The target is an amino-acid acetyltransferase from Actinomycetes. The site is an exposed β-strand edge and the neighbouring helix, whose surface runs from nonpolar to largely acidic.

Target sequence: MATGRILRALPSWFGLEEAVRDYVGDASVLPSYLAVSGSATIGVALVRRHFPESAELHLIAVHPDARGSGAGTLLLNAVEEDLRCAGVRLLQVKTIGASYEHEGYAQTRGFYRARGFLPVAEMRGLVWDGPTLLLVKVIAPDP

Starting binder, a 93-residue minibinder: SEERRSFKHGNIHLAFDVNEDGSSELVGIAYRDPETGEFEYYSALPEYQIILLNIEEIFESMSDEELDEFLDELLEIFREYAEENGIKVKREN

Co-folded model of the target and the binder:
Amino acid sequence: MATGRILRALPSWFGLEEAVRDYVGDASVLPSYLAVSGSATIGVALVRRHFPESAELHLIAVHPDARGSGAGTLLLNAVEEDLRCAGVRLLQVKTIGASYEHEGYAQTRGFYRARGFLPVAEMRGLVWDGPTLLLVKVIAPDP
Amino acid sequence: SEERRSFKHGNIHLAFDVNEDGSSELVGIAYRDPETGEFEYYSALPEYQIILLNIEEIFESMSDEELDEFLDELLEIFREYAEENGIKVKREN
């Protein structure tokens, strides 16, 4: 399964095997977007639909060998277009908050900010005992 | 600032960024079939920026048949590029 292979190639982000197995299980039931180069899947995004108007980017990951290929931006653009056509208005993502100092997560926050995600709140103890930053992107409806 | 918009004809969707001067830049092309659940997405080619003025007027001037032919050909160009040199996105579930 491509999701598992990609996540296990990123142990500093996904170091808990139980969490990796949970994402792999999620990939079998959630809308899963695969970035494919030739015959190889090099990236994955999982989306959870909460309401007709609202979705969550549950996972986005690019294989380290495809770093700098644009696959992350491509995956996000594909998700947004698919959701826009489905009538979704809000796309949320939860990431590690800035009060937890980590260079990789600072880059992740920058990735989302550059692509129009707006900060909503930072909360502690939501999905782990540290800070979680909730970001939301507004998806303009089709005319 | 830029605004993302889509143009839909049949199962083909063009995603554009609309600039303040009214020009539109193609960002990507999607194929969505609601009956089969198929979804494909391709990024616009960086070497072939497509900038259109008055995109709604241009598409409104085309017959449905002309538009079908244009979009089918454009999608096939992006598909062929992705197979040889690029990245595509597909959806499962």

All structures and binding outcomes here come from computation, not laboratory measurement. Each variant is compared with the baseline, the best design up to that point.

## Variant 1: K88M/V89L

In the binder's last strand, Lys88 pairs its backbone with target Val36, while Val89 rests against target Tyr33, Ala35, Leu74, Leu75 and Ala78. What does K88M/V89L do?

Prediction: The variant ranks far lower, and no reliable complex emerges. Leucine may be too bulky for valine's pocket, though the methionine could also be responsible.

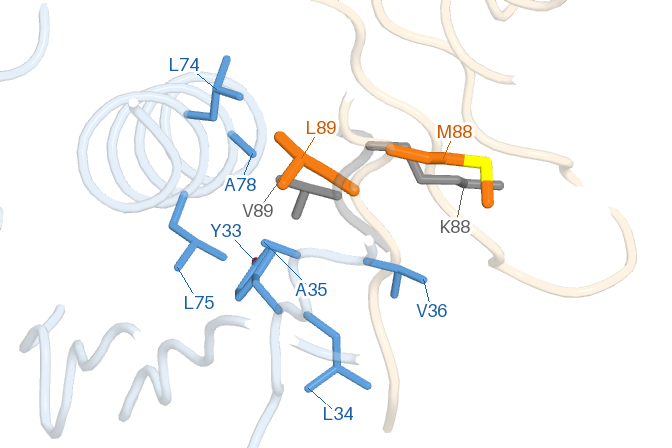
K88M/V89L near target Tyr33, Val36 and Leu74, with old side chains gray, new ones orange and target residues blue. Each close-up shows one of several predicted models, with close polar atoms joined by dashes; the text goes by what most predictions agree on, which may be fewer bonds.

## Variant 2: I51E

Binder Ile51 sits in a loop with no stable target contact. Does I51E matter?

Prediction: It underperforms in silico. Glu51 also makes no lasting contact, while binder Ser6 switches its hydrogen bond from target Glu81 to Asp142. The contacts do not explain this distant effect.

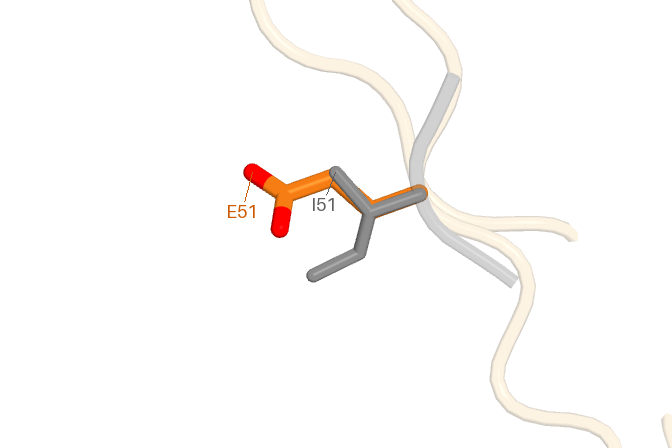
I51E, with no target residue near enough to draw.

## Variant 3: F39I/K90E

Binder Phe39, in the fourth strand, touches target Tyr33, Ala78 and Asp82. Binder Lys90 pairs with target Leu34 and lies against Leu34 and Val36. How does F39I/K90E fare?

Prediction: Predicted affinity is much lower, and the binder's placement becomes uncertain. Losing the broad aromatic ring, adding an acid beside nonpolar residues, or both could be the cause.

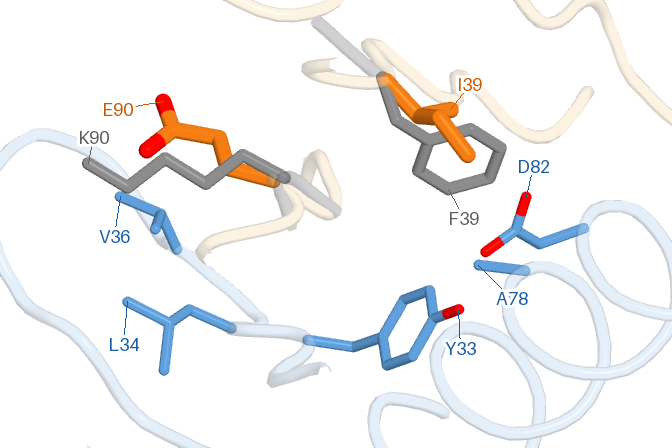
F39I/K90E with target Tyr33, Leu34, Val36, Ala78 and Asp82.

## Variant 4: E92Q

Binder Glu92 pairs its backbone with target Ser32 and touches Leu34. What follows from removing its charge with E92Q?

Prediction: The mutation is predicted to be neutral. Gln92 keeps both interactions, suggesting that neither needs the charge.

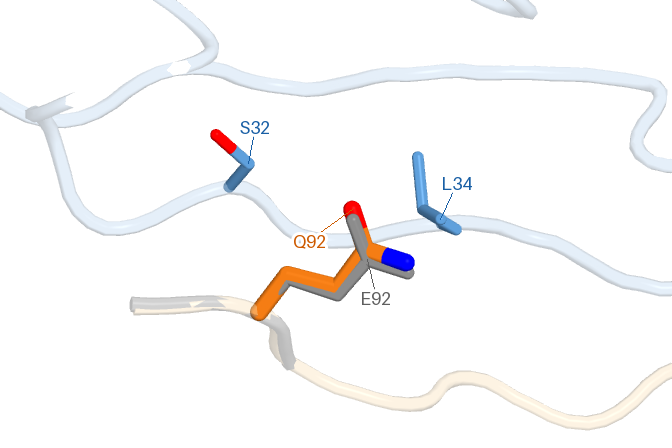
E92Q beside target Ser32 and Leu34.

## Variant 5: R4S/N93A

Arg4, in the binder's first strand, lies against target Arg84. The binder's terminal Asn93 hydrogen-bonds to the backbone of target Ala27, Ser28 and Leu30. What happens with R4S/N93A?

Prediction: The pair is predicted to be strongly deleterious. Ser4 only grazes target Arg84 and Ala140, and Ala93 has no persistent contact. Both short side chains give up interactions, so either loss could account for the drop.

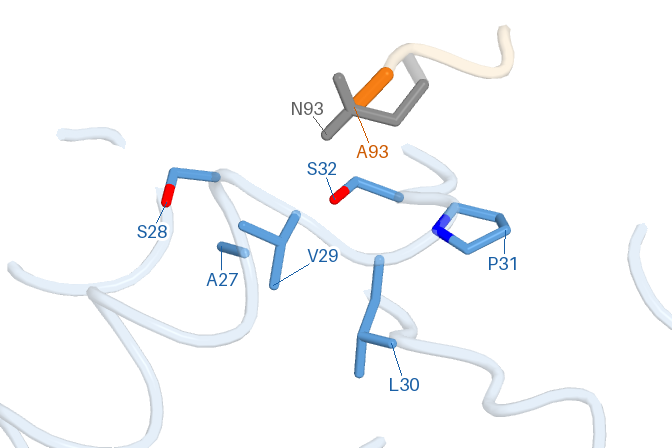
N93A beside target residues Ala27 through Ser32.

## Variant 6: V27N/Y42F

In the binder's third and fourth strands, Val27 brushes target Asn77 and Tyr42 brushes target Leu74. How does V27N/Y42F compare?

Prediction: It ranks lower. Asn27 remains marginal and Phe42 loses touch with the target. Binder Arg4 leaves target Arg84, and binder Ser6 trades Glu81 for Asp142, so the mutations may act indirectly by shifting the sheet.

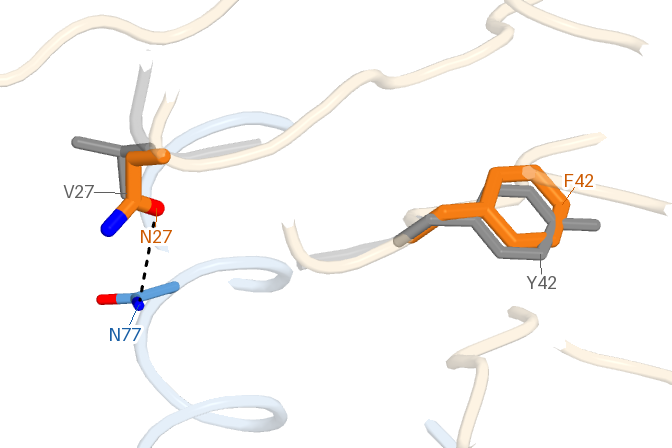
V27N/Y42F with target Asn77.

## Variant 7: K88Y

Binder Lys88 meets target Val36 through backbone hydrogen bonding. What does an aromatic side chain, K88Y, do here?

Prediction: This variant outperforms the baseline in silico and replaces it. Tyr88 keeps the pairing and also packs against Val36. Neighbouring binder Ile87 leaves target Ala35 and gains Val36, Ser37 and Ala71. Tyrosine suits β-strands, and its ring probably helps by covering the nonpolar valine.

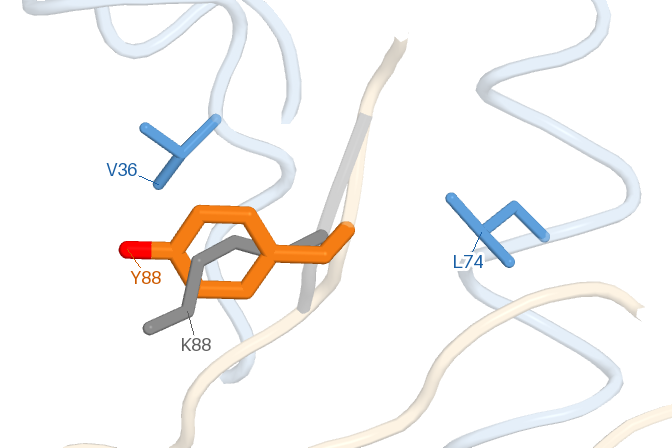
K88Y with target Val36 and Leu74.

## Variant 8: Y88E/K90E

Binder Tyr88 and Lys90 both pair with the target strand and touch its Val36. What is the effect of Y88E/K90E?

Prediction: The variant is predicted to bind far worse, with no dependable docking arrangement. Glutamates probably cover target Leu34 and Val36 poorly and may repel each other. K90E appears in variant 3 too, but never alone.

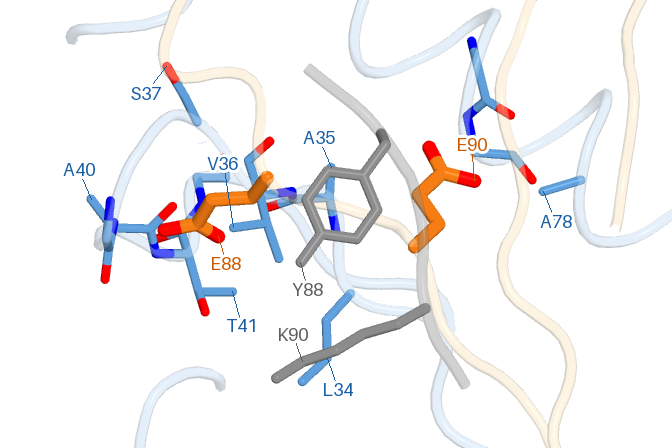
Y88E/K90E laid onto the baseline's pose, near target Leu34, Ala35 and Val36.

## Variant 9: H13R/R91K

His13, in the binder's second strand, touches target Cys85. Binder Arg91 lies against target Tyr33 and forms a salt bridge with Asp82. Where does H13R/R91K rank?

Prediction: It ranks higher and becomes the baseline, with K88Y retained. Arg13 keeps Cys85 and adds salt bridges to target Glu81 and Asp142. Lys91 preserves the old contacts and adds target Pro31, while binder Arg4 gains a salt bridge with target Glu80. Better charge pairing is a plausible reason, although neither mutation is tested separately.

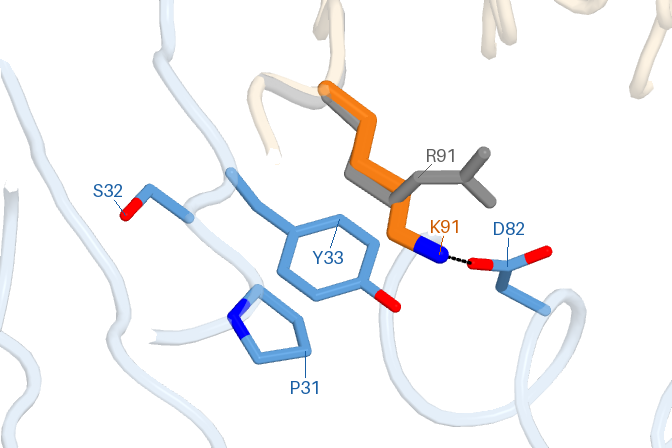
R91K among target Pro31, Ser32, Tyr33 and Asp82.

## Variant 10: R13L/K91Y

Binder Arg13 forms salt bridges with target Glu81 and Asp142, and binder Lys91 with Asp82. How do the uncharged replacements R13L/K91Y perform?

Prediction: They underperform by a wide margin in silico. Leu13 still touches target Cys85, and Tyr91 touches Pro31 and Tyr33, but their salt bridges vanish. Packing alone seems insufficient on this acidic surface.

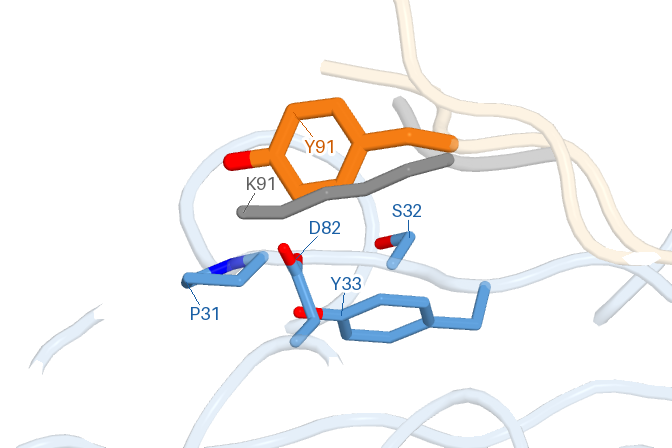
K91Y among target Pro31, Ser32, Tyr33 and Asp82.

## Variant 11: R32K

Arg32, in the binder's third strand, forms a salt bridge with target Asp82. Does R32K change the picture?

Prediction: Predicted affinity is about the same, so the baseline stays. Lys32 keeps the bridge, suggesting that either positive side chain serves.

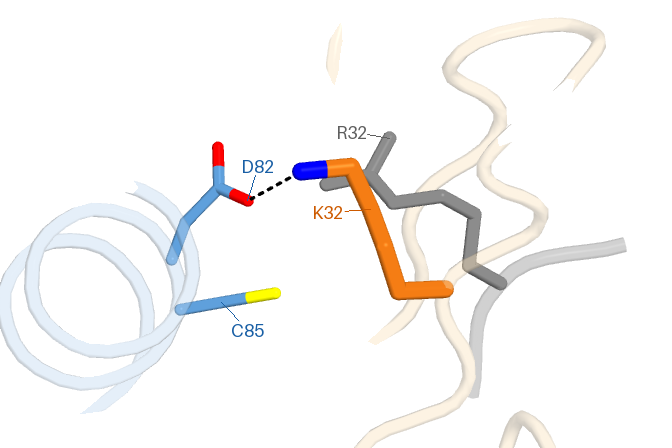
R32K near target Asp82 and Cys85.

## Variant 12: S6E

Ser6, in the binder's first strand, hydrogen-bonds to target Glu81. What does S6E bring?

Prediction: The mutation is predicted to be strongly deleterious. Glu6 sits close to target Glu81 and Asp142, and binder Arg4 loses its links to target Asn77 and Glu80. Repulsion between like charges probably adds to the cost of fitting a longer side chain.

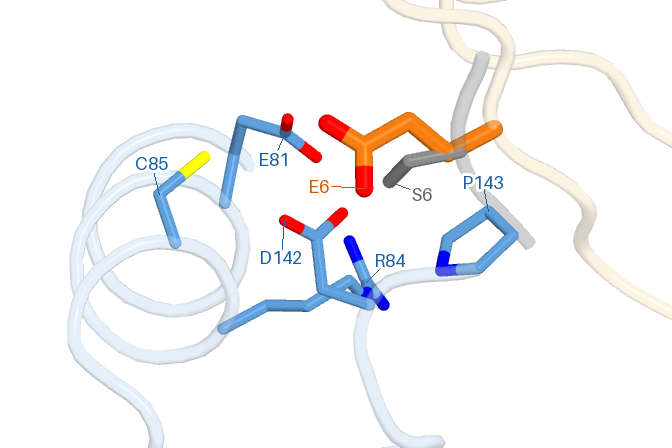
S6E near target Glu81, Arg84 and Asp142.

## Variant 13: K8R/A15P

Binder Lys8, in the first strand, has no stable target contact, and Ala15, in the second, only skims target Glu81. What comes of K8R/A15P?

Prediction: The variant ranks level with the baseline and is not kept. Arg8 forms a salt bridge with target Asp142 and Pro15 rests against Glu81, but binder Arg4 now lies near the like-charged target Lys137. That repulsion, or proline's poor fit in a strand, may offset the gains.

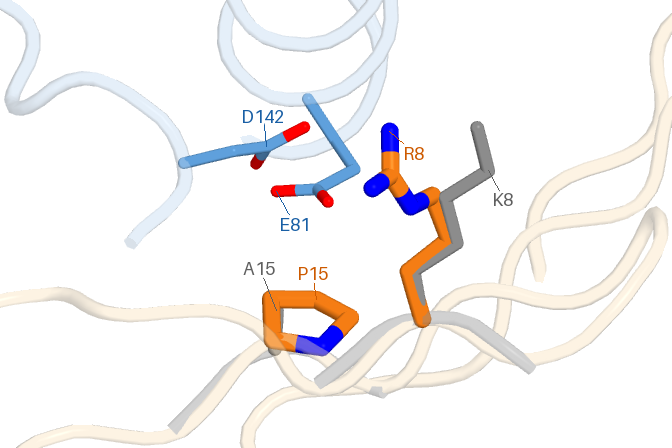
K8R/A15P with target Glu81 and Asp142.

## Variant 14: S6W

Binder Ser6 reaches target Glu81 with a small hydroxyl side chain. How does the much larger S6W compare?

Prediction: Predicted affinity is far lower. Trp6 still hydrogen-bonds to Glu81 and adds packing against target Arg84, Ala140 and Pro143. However, binder Arg4 loses Asn77 and Glu80, and binder Arg13 loses its bridge to Glu81. The ring seems to displace its neighbours from their partners.

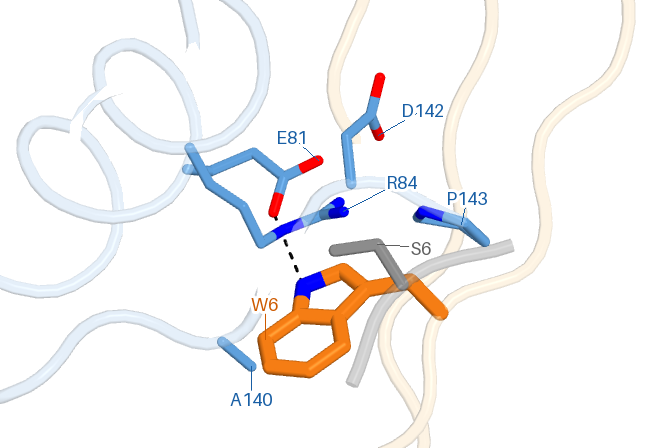
S6W among target Glu81, Arg84, Ala140 and Pro143.

## Variant 15: R13W/K90Y

Binder Arg13 pairs with the charges of target Glu81 and Asp142, while binder Lys90 lies across target Leu34 and Val36. What do the aromatics in R13W/K90Y do?

Prediction: The variant is predicted to bind much worse. Trp13 touches target Cys85 and hydrogen-bonds to Glu81 but forms no salt bridge. Tyr90 keeps the backbone pairing yet loses the side-chain packing. Either loss may be responsible.

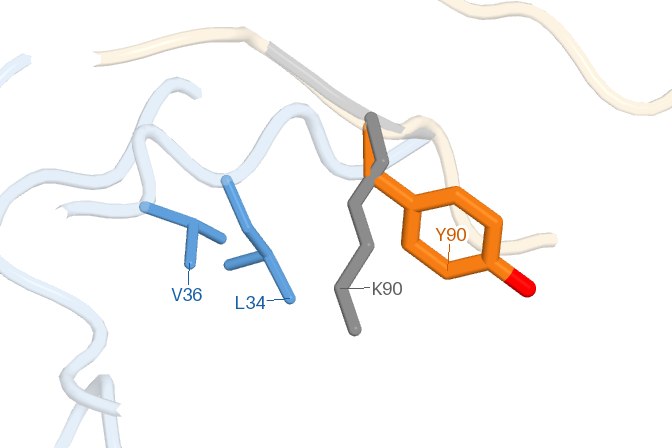
K90Y beside target Leu34 and Val36.

## Variant 16: V89G

Binder Val89 fills the space between target Tyr33, Leu74, Leu75 and Ala78. What happens when V89G removes its side chain?

Prediction: It ranks far lower, and no trustworthy binding pose is found. Glycine probably leaves the nonpolar pocket empty and loosens the pairing strand.

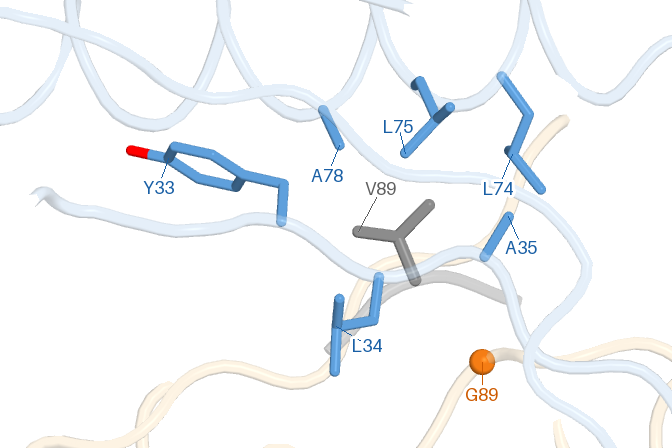
V89G laid onto the baseline's pose, near target Tyr33, Leu74, Leu75 and Ala78.

## Variant 17: S23T/E92Q

Binder Ser23, in the third strand, makes no lasting target contact, while Glu92 pairs with target Ser32 and touches Leu34. How does S23T/E92Q fare?

Prediction: The pair is predicted to be neutral and is not carried forward. Thr23 stays out of the interface and Gln92 preserves the contacts, as in variant 4.

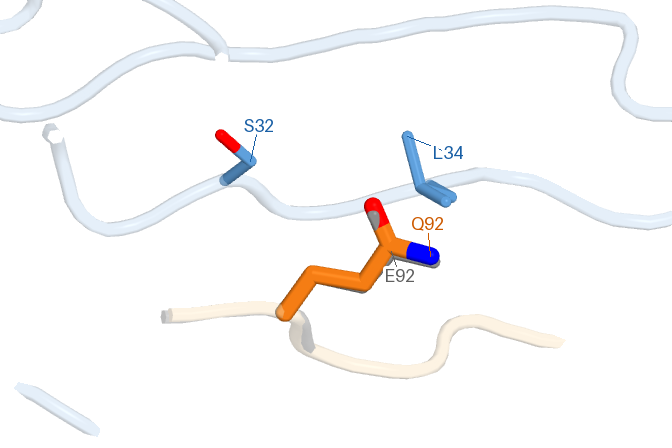
E92Q with target Ser32 and Leu34.

## Variant 18: S6L

Binder Ser6 offers its hydroxyl to target Glu81. What does the nonpolar S6L do?

Prediction: It underperforms severely in silico. Leu6 touches target Arg84 and Pro143 but cannot make the hydrogen bond, and binder Arg4 again loses Asn77 and Glu80. Glutamate, tryptophan and leucine all disturb Arg4, which suggests that size is their shared problem.

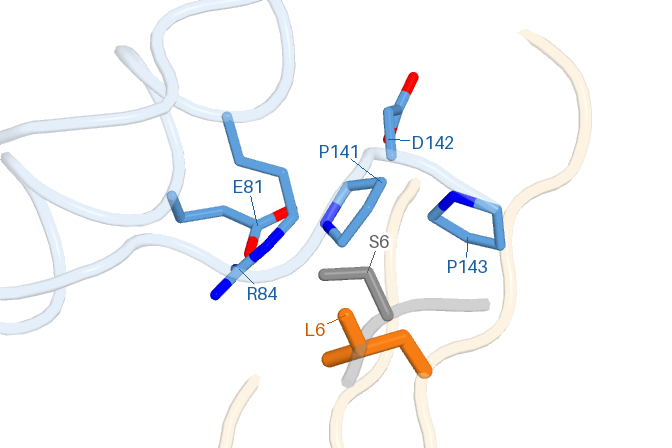
S6L near target Glu81, Arg84 and Pro143.

## What the target wants

The best design is variant 9, carrying H13R/K88Y/R91K. It is predicted to bind better than the start, with a confidently modelled interface.

Final sequence: SEERRSFKHGNIRLAFDVNEDGSSELVGIAYRDPETGEFEYYSALPEYQIILLNIEEIFESMSDEELDEFLDELLEIFREYAEENGIYVKKEN

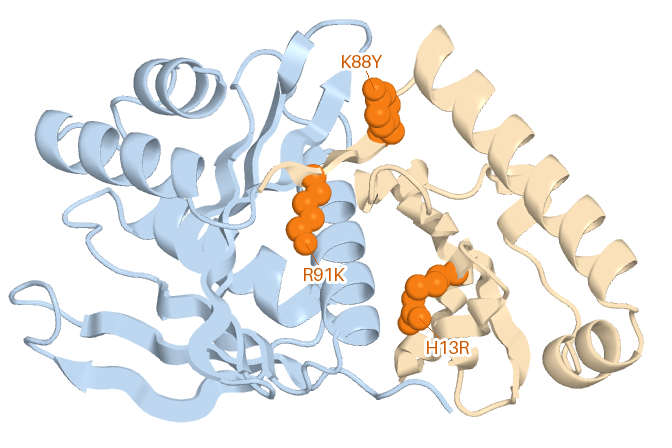
The final complex, with the target pale blue, the binder pale orange and side chains that differ from the start as orange spheres.

The predictions favor a binder strand, residues 88 to 92, paired with target Ser32 to Val36. Along it they favor tyrosine at 88, a compact nonpolar valine at 89 and lysine at 90, while 92 accepts glutamate or glutamine. Binder Phe39, Tyr41 and Ile87 cover the adjoining helix, and Asn93 hydrogen-bonds to the target backbone just before the strand.

On the acidic side, they favor positive side chains: binder Arg4 toward target Glu80, Arg13 toward Glu81 and Asp142, and Lys91 plus arginine or lysine at 32 toward Asp82. A small serine at binder position 6 appears to leave room for this network. The preferences at binder 4, 13, 39, 90, 91 and 93 are less certain because they rest on paired mutations.

The predictions argue against enlarging binder position 6, emptying 89, placing acids at 88 and 90, or trading the salt bridges at 13 and 91 for packing. Even the outlying Ile51 is best spared an acid.